# Fitting an antibody to a Streptomyces DUF2087 protein

A lone histidine sits on a helix, with arginines on either side, at the site considered here on a DUF2087 domain-containing protein from Streptomyces. The binder is an antibody Fv. Every structure and binding outcome below is computed, not measured.

Target sequence: MSARGQEARLQRLLDEMRSHGGRWNTARVHALYRGPGWGAPQTGTARRDLAELHRRGHLTQHGPEDGRYYHLRKEGRR

Starting antibody: VH: QVQLVQSGAEVKKPGASVKVSCKASGYTFADFYMHWVRQAPGQGLEWMGYIFALVDLIKYNEKFKGKATMTSDTSASTAYMELSSLRSDDTAVYYCARSSSDGGGLAYWGQGTTVTVSS VL: DIVMTQSPSTLSASVGDRVTITCKASQSVGDDLAWYQQKPGKAPKLLISDATTLQSGVPSRFSGSGSGTEFTLTISSLQPDDFATYFCQQQSKDPLTFGQGTKLEIK

Here is the predicted structure of the unmutated complex.
């Protein structure tokens, strides 16, 4: 996957999170990526994309390692 | 702690059907894939399919389409698999299994349900 | 379907031996490869995910390596508890196929 393909996918994922809210984990992102227009990337892509959006400061990380999930970080809140 | 508890062993005649249940506890049922895996006596493992209740996704291994029907009841945290038109070669142990949180494998398994089909 | 082929089918070894089991995929699965251990009458136990990631509670003598089409599971010093059947499984593309298994027996 090219860097441009990855960046477009990350932005599109973030837009989905903004639209739907709630808990996001690897399984939910993987299921989303199986939908039309996502290219059905490998399961590891879902995990890495969540980690990258978290690294960029868009998400808060929750739960133990065997149940890790994320929420979209709300602007203006600390 | 994640637990998957399956329904008990079944002995059936050819042509009958059977419904195996898998009750989950210790996690939010709808948030993870639930897989079904079979193992015939003395044989390897075969992936049968999965259900992911959060988005109403069901995927079958093509080999088992028409034989297996997977459903779930999220309010009861229970997955089901029904096998129809049983034949002797459907004799196997049937497992439910939940994916790991990283999606890289099947981390939690039920104890297995033995289905024996004999005349 | 991606065919997963394990070798050997049966392996005889002694306590203390270094043991290597190989799994080959008919097409690339990237790193999406899991290893399981199964003892008679028991459900499989996940040992390794994503080709190399050791699961919690699995002894450090187990390791996985490889990517793409060739993968190995290594037990650095075989213990009595390790005599079992081992399966690989690809997680890349549905159907999520298993290898045929490798039975590890005491010599």
């Amino acid at each position: 996957m090219s860097a441009r393909g990855q960046e477009a996918r990350l932005q599109r994922l973030l837009d989905e999170m903004r639209s739907h809210g709630g808990r996001w984990n690897t399984a939910r992102v993987h299921a989303l990526y199986r939908g039309p227009g996502w290219g059905a990337p490998q399961t590891g892509t879902a995990r890495r994309d969540l980690a990258e959006l978290h690294r960029r400061g868009h998400l808060t990380q929750h739960g133990p390692e065997d149940g890790r999930y994320y929420h979209l970080r709300k602007e203006g809140r600390r | 702690q994640v637990q998957l508890v399956q329904s008990g062993a079944e002995v059936k005649k050819p042509g009958a059907s059977v419904k195996v249940s898998c009750k989950a506890s210790g996690y939010t049922f709808a948030d993870f894939y639930m897989h079904w895996v079979r193992q015939a006596p003395g044989q390897g493992l075969e992936w049968m399919g999965y259900i992911f209740a959060l988005v109403d996704l069901i995927k079958y291994n093509e080999k088992f389409k028409g034989k297996a029907t997977m459903t779930s009841d999220t309010s009861a945290s229970t997955a089901y698999m029904e096998l129809s038109s049983l034949r002797s070669d459907d004799t196997a142990v049937y497992y439910c299994a939940r994916s790991s949180s990283d999606g890289g494998g099947l981390a939690y398994w039920g104890q297995g349900t033995t289905v024996t089909v004999s005349s | 379907d991606i065919v997963m082929t394990q070798s050997p089918s049966t392996l005889s070894a002694s306590v203390g031996d270094r043991v290597t089991i190989t799994c080959k995929a008919s097409q690339s699965v990237g790193d999406d490869l899991a290893w399981y251990q199964q003892k008679p009458g028991k459900a499989p136990k996940l040992l390794i995910s994503d080709a190399t990631t050791l699961q919690s509670g699995v002894p450090s003598r187990f390791s996985g390596s490889g990517s793409g089409t060739e993968f190995t599971l290594t037990i650095s010093s075989l213990q009595p508890d390790d005599f079992a059947t081992y399966f690989c499984q690809q997680q890349s593309k549905d159907p999520l196929t298993f290898g045929q298994g490798t039975k590890l027996e005491i010599k």

Antibody residues are marked HC (heavy chain) or LC (light chain), and unmarked residues belong to the target. Numbering runs sequentially along each chain. Each candidate is built from and compared with the current lead, initially the starting antibody.

## The HC CDR3 loop and its surroundings

Problem: Categorise HC Phe32Gln with HC Ser101His: affinity-enhancing, affinity-reducing, or affinity-neutral.

Solution: Strongly affinity-reducing, as predicted by the modelling. In the lead, HC Phe32 grazes Asn25 and Ala27, while HC Ser101 hydrogen-bonds to the Glu65 backbone and rests against Asp66. The candidate has no reliable binding pose. Histidine may be too bulky for serine's place, but either change could be responsible.

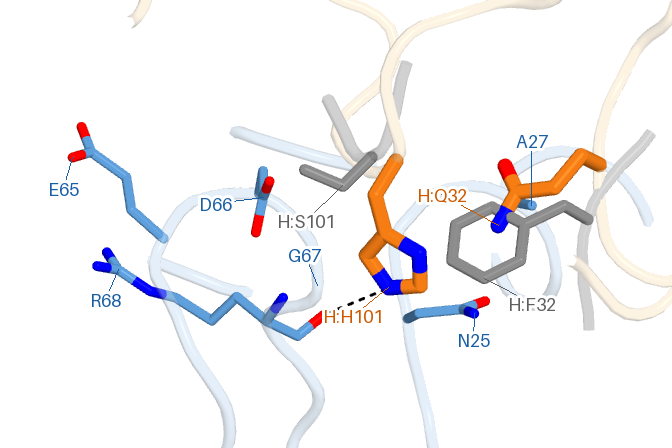
HC Ser101His and HC Phe32Gln near Asn25, Ala27, Glu65 and Asp66, with old side chains gray, new ones orange and target residues blue. Here and below, any dashes link polar atoms that lie close in one sampled model; only those that persist from model to model count as bonds in the text.

Problem: Good or bad for binding: HC Asp102Tyr?

Solution: Predicted to be very bad. The aspartate lightly touches Thr26 and Arg47, and with tyrosine no convincing complex forms. A small acidic group probably suits the nearby arginine better than a large neutral ring does.

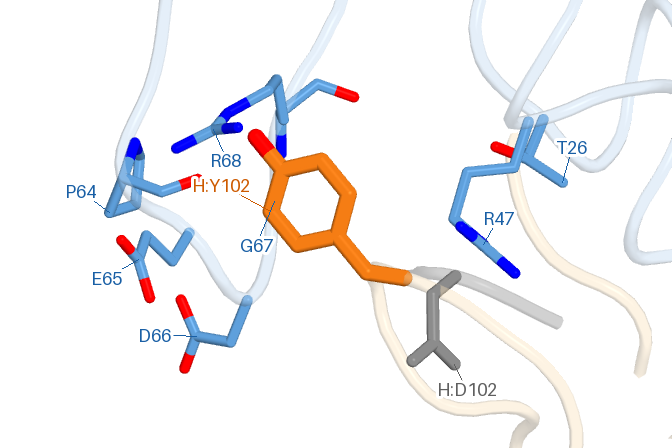
HC Asp102Tyr, overlaid on the lead's pose, near Thr26, Arg47 and Asp66.

Problem: Does a candidate with HC Ser99Val and LC Val29Ile gain or lose affinity?

Solution: It loses much of its predicted affinity, and its placement becomes uncertain. HC Ser99 has no steady target contact, and LC Val29 in CDR1 only brushes Gln42, so the contacts do not explain the loss.

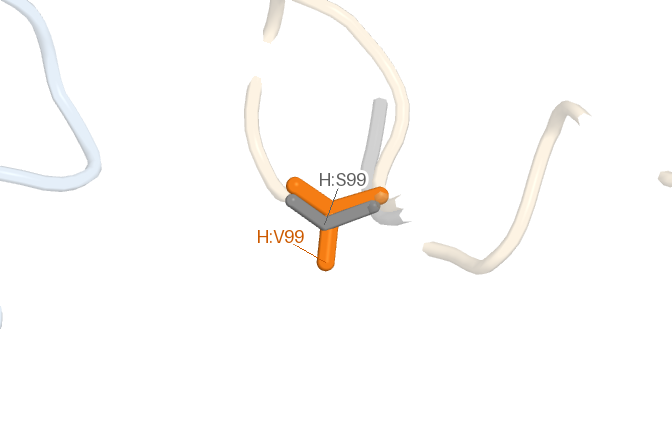
HC Ser99Val, overlaid on the lead's pose, with no target residue close enough to draw.

Problem: Categorise HC Asp31Gly with LC Ser92Lys: enhancing, reducing, or neutral for affinity.

Solution: Sharply reducing in the prediction, with no dependable pose. In the lead, the backbone of HC Asp31 in CDR1 hydrogen-bonds to Asn25, and LC Ser92 in CDR3 skims Arg34 and Gln42. Glycine may loosen its loop, or lysine may repel Arg34.

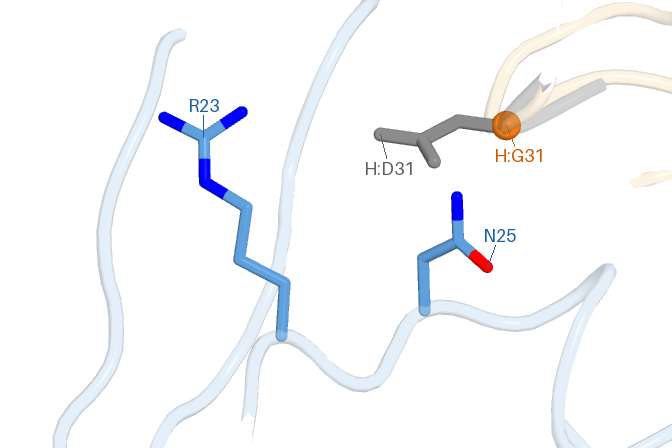
HC Asp31Gly, overlaid on the lead's pose, beside Arg23 and Asn25.

Problem: Good or bad for binding: HC Gly103Tyr with LC Asp32Ser?

Solution: Very bad, as modelled. HC Gly103 just reaches Thr26 and Thr43, and LC Asp32 in CDR1 grazes Gln42, Thr43 and Gly44. The candidate cannot be placed confidently. The ring may crowd the threonines, though the lost aspartate could also matter.

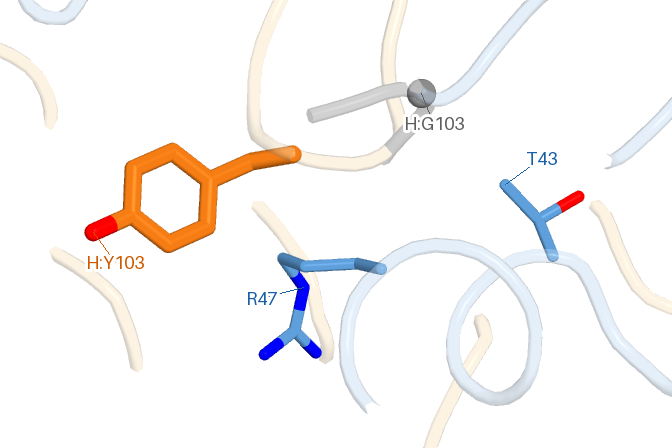
HC Gly103Tyr, overlaid on the lead's pose, near Thr43 and Arg47.

Problem: Tell me whether HC Tyr50Trp with HC Tyr108Arg gains or loses affinity.

Solution: It gains predicted affinity, and both changes enter the current lead. HC Tyr50 in CDR2 brushes Arg34 and HC Tyr108 hydrogen-bonds to Asp66, yet neither replacement holds a steady contact. Elsewhere, HC Asp31 gains a salt bridge to Arg23, HC Leu54 meets that same arginine, and HC Tyr33 settles against Ala31, while LC Asp50 loses its salt bridge to Arg47. The benefit may be indirect, and neither change can take sole credit.

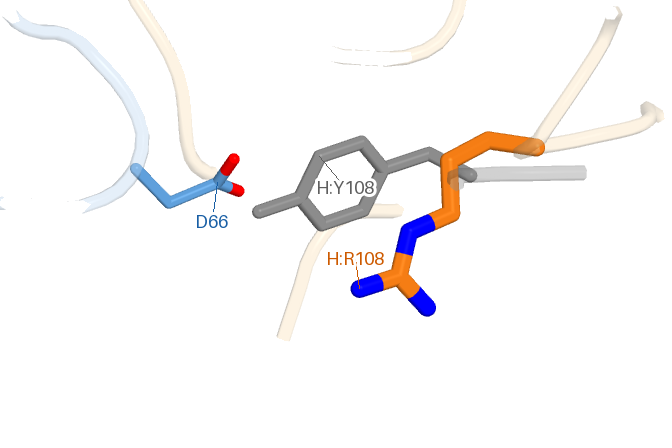
HC Tyr108Arg beside Asp66.

## The LC loops and HC CDR2

Problem: Categorise the effect on affinity of LC Asp32Tyr with LC Gln91Asp.

Solution: Predicted to be strongly affinity-reducing. In the current lead, LC Asp32 lies against Thr43 and hydrogen-bonds to its backbone and side chain, while LC Gln91 only grazes it. No trustworthy pose remains, plausibly because tyrosine cannot reproduce the carboxylate's bonds, although the changes are not separated.

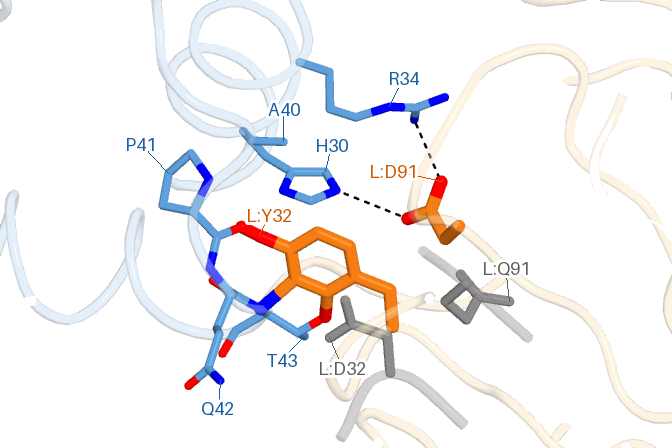
LC Asp32Tyr and LC Gln91Asp near His30, Arg34, Gln42 and Thr43.

Problem: Good or bad for binding: HC Leu54Gln?

Solution: Very bad for predicted binding. This CDR2 leucine leans on Arg23 and Arg28, whereas glutamine leaves the complex uncertain. Arginine has a hydrocarbon stem beneath its charged tip, which may explain the preference for a nonpolar partner.

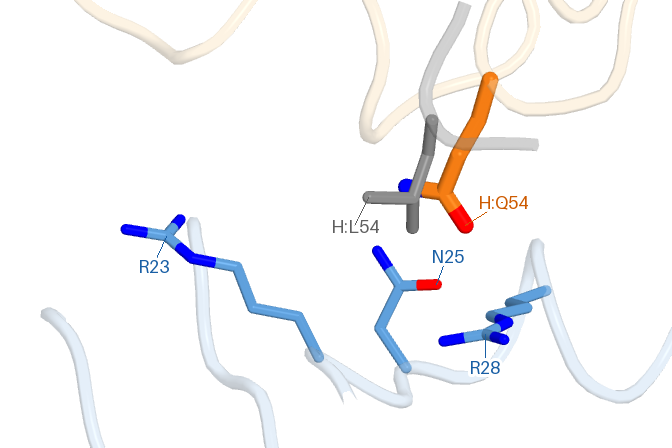
HC Leu54Gln among Arg23, Asn25 and Arg28.

Problem: Does the HC Phe52Met candidate gain or lose affinity?

Solution: It loses heavily in computed affinity. Phenylalanine covers Ala27, Arg28 and Ala31 on the helix, and methionine yields no settled pose. The small alanines probably leave a surface better matched by a flat, rigid ring than by a flexible chain.

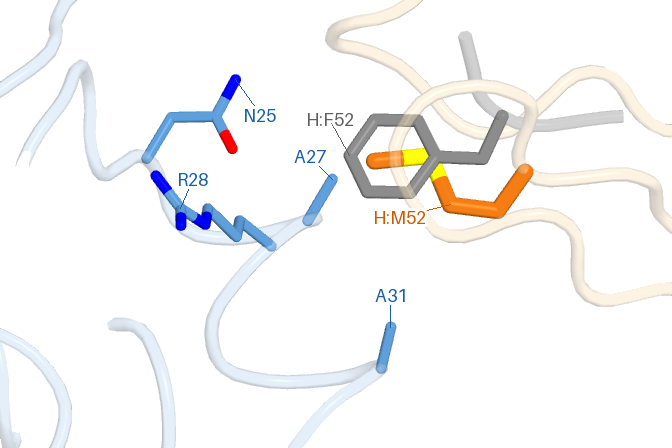
HC Phe52Met facing Ala27, Arg28 and Ala31.

Problem: Categorise LC Asp94Ser: affinity-enhancing, affinity-reducing, or affinity-neutral.

Solution: Markedly affinity-reducing in the model. This CDR3 aspartate forms a salt bridge with Arg34, and the serine candidate finds no reliable fit. Serine may be too small to offer the arginine anything in exchange.

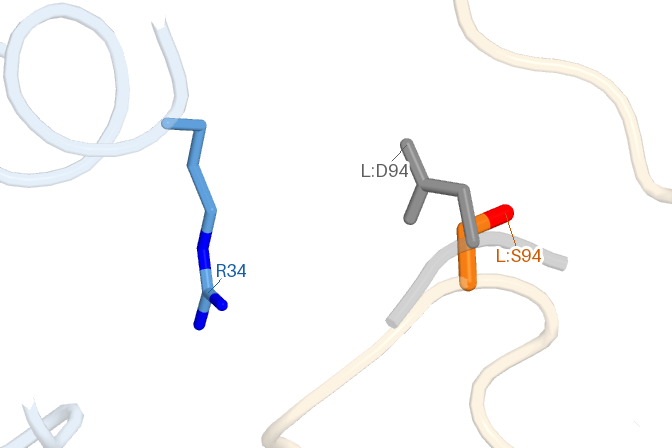
LC Asp94Ser beside Arg34.

Problem: Good or bad for binding: LC Asp32Tyr with LC Asp94Glu?

Solution: Expected to be very bad, with no credible pose. The changes replace both the aspartate bonded to Thr43 and the one paired with Arg34. Glutamate keeps the charge but adds length. Both candidates containing LC Asp32Tyr fare poorly, which casts suspicion on it without isolating it.

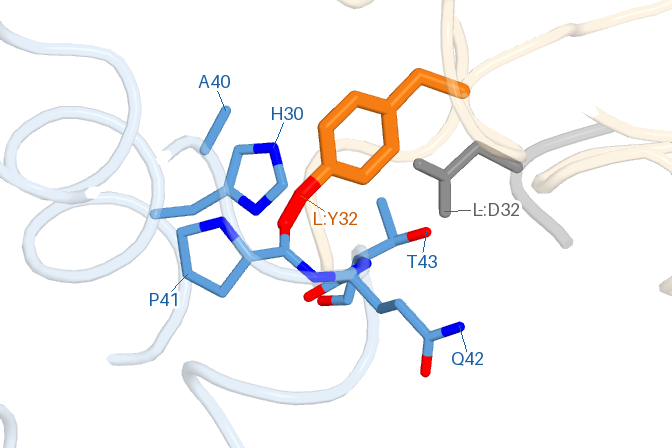
LC Asp32Tyr near His30, Gln42 and Thr43.

Problem: Tell me whether HC Phe52Ile with LC Asp31Asn gains or loses affinity.

Solution: Predicted affinity falls steeply, and the binding geometry becomes unclear. The ring over Ala27, Arg28 and Ala31 is removed, while LC Asp31 has only a glancing contact with Gln42 to lose. Given the methionine result, the missing ring is the likelier cause.

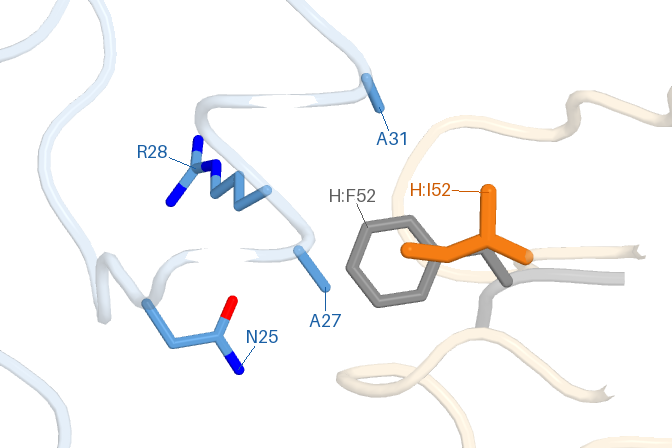
HC Phe52Ile facing Ala27, Arg28 and Ala31.

## LC CDR3 opposite Arg34

Problem: Categorise the effect on affinity of LC Asp94Tyr.

Solution: Affinity-enhancing in the prediction, so it joins the current lead. The salt bridge to Arg34 gives way to tyrosine packing against that arginine, and HC Tyr33 loses its packing with Ala31. Charge is evidently dispensable here. Aromatic rings often lie well against arginine, offering a broad surface that serine lacks.

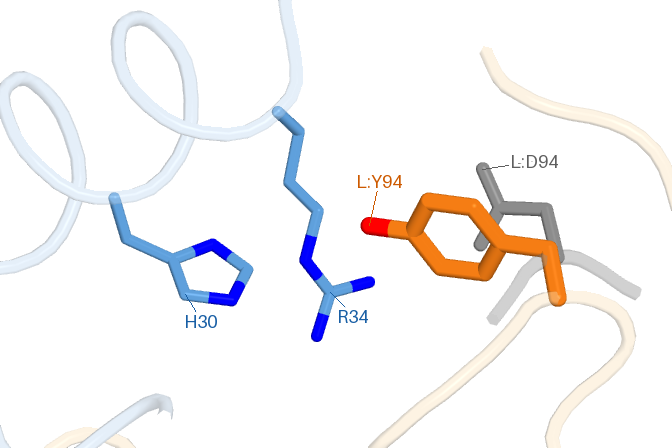
LC Asp94Tyr with His30 and Arg34.

Problem: Good or bad for binding: HC Arg108Tyr with LC Ser92Asp?

Solution: Neither, as predicted binding is about the same, and the lead stands. HC Tyr108 turns a faint contact with Asp66 into a hydrogen bond. LC Asp92 keeps serine's backbone bond to Arg34 and adds a hydrogen bond to Gln42. However, LC Asp50 loses a hydrogen bond to Thr43 and LC Tyr94 no longer rests on Arg34, so gains and losses may cancel.

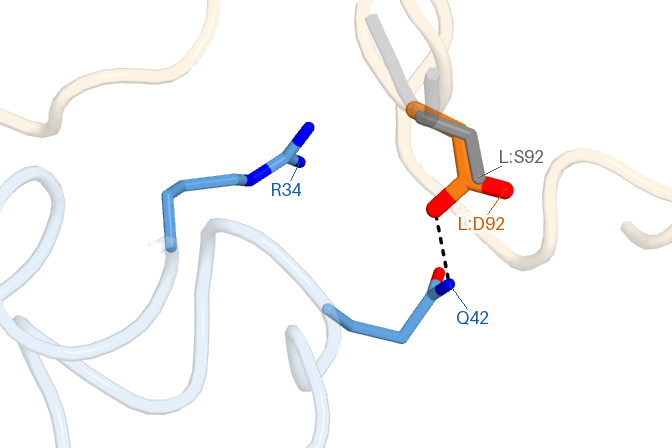
LC Ser92Asp near Arg34 and Gln42.

## HC CDR3 between Thr26 and Thr43

Problem: Does a candidate with HC Gly103Leu and HC Arg108Tyr gain or lose affinity?

Solution: It gains computed affinity and becomes the current lead. Where glycine hardly reaches Thr26 and Thr43, leucine nestles against both, along with Ala27 and His30. HC Tyr108, like the arginine, only brushes Asp66. LC Asp32 loses its packing against Gln42, and LC Asp50 its bond to Thr43. Leucine filling a hollow is the likeliest explanation, though the changes arrive together.

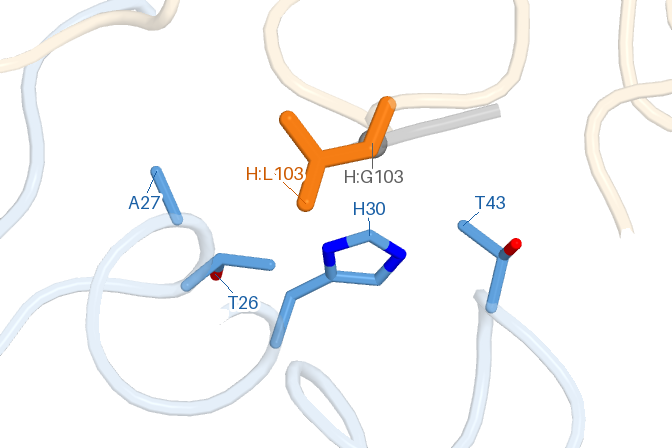
HC Gly103Leu among Thr26, Ala27, His30 and Thr43.

Problem: Categorise HC Leu103Tyr: affinity-enhancing, affinity-reducing, or affinity-neutral.

Solution: Predicted to be severely affinity-reducing, so leucine stays. Tyrosine retains the packing against Thr26 and Ala27 but not His30 or Thr43, and HC Tyr33 stops packing against Ala27. The long, flat ring seems to fit this hollow poorly.

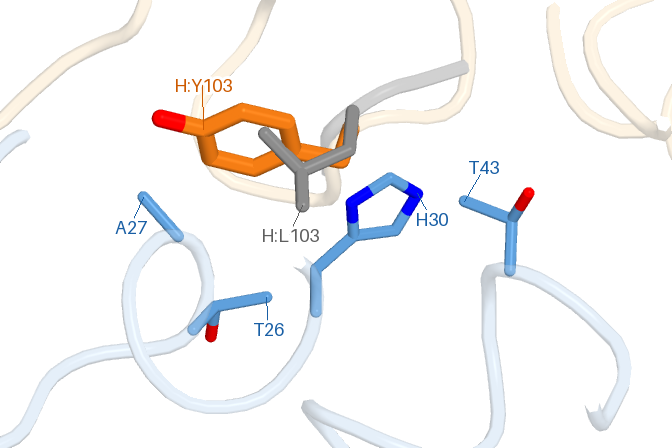
HC Leu103Tyr among Thr26, Ala27, His30 and Thr43.

## The whole interface

The best design carries HC Tyr50Trp, HC Gly103Leu and LC Asp94Tyr, with HC Tyr108 as at the start. It is predicted to bind far better than the starting antibody, through a confidently modelled interface.

Final antibody: VH: QVQLVQSGAEVKKPGASVKVSCKASGYTFADFYMHWVRQAPGQGLEWMGWIFALVDLIKYNEKFKGKATMTSDTSASTAYMELSSLRSDDTAVYYCARSSSDLGGLAYWGQGTTVTVSS VL: DIVMTQSPSTLSASVGDRVTITCKASQSVGDDLAWYQQKPGKAPKLLISDATTLQSGVPSRFSGSGSGTEFTLTISSLQPDDFATYFCQQQSKYPLTFGQGTKLEIK

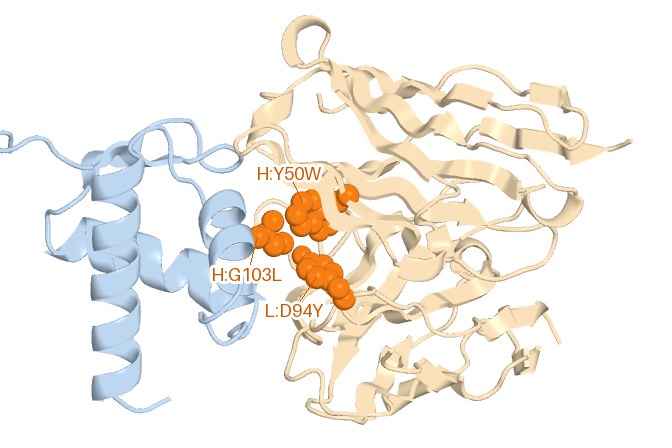
The final complex, with the target pale blue, the antibody pale orange and side chains that differ from the start as orange spheres.

The predictions favor nonpolar and aromatic cover for the target's helix: HC Leu103 between Thr26, Ala27, His30 and Thr43, HC Phe52 over Ala27, Arg28 and Ala31, HC Leu54 against Arg28, and LC Tyr94 against Arg34. HC Tyr33 adds both packing and a hydrogen bond at His30.

Around that core they favor polar partners: HC Asp31 for Arg23 and Asn25, LC Asp32 for Thr43, and HC Arg98 and HC Ser101 for Asp66. They argue against tyrosine at HC 102 or HC 103, giving up the ring at HC 52, polar glutamine at HC 54, and a small serine at LC 94.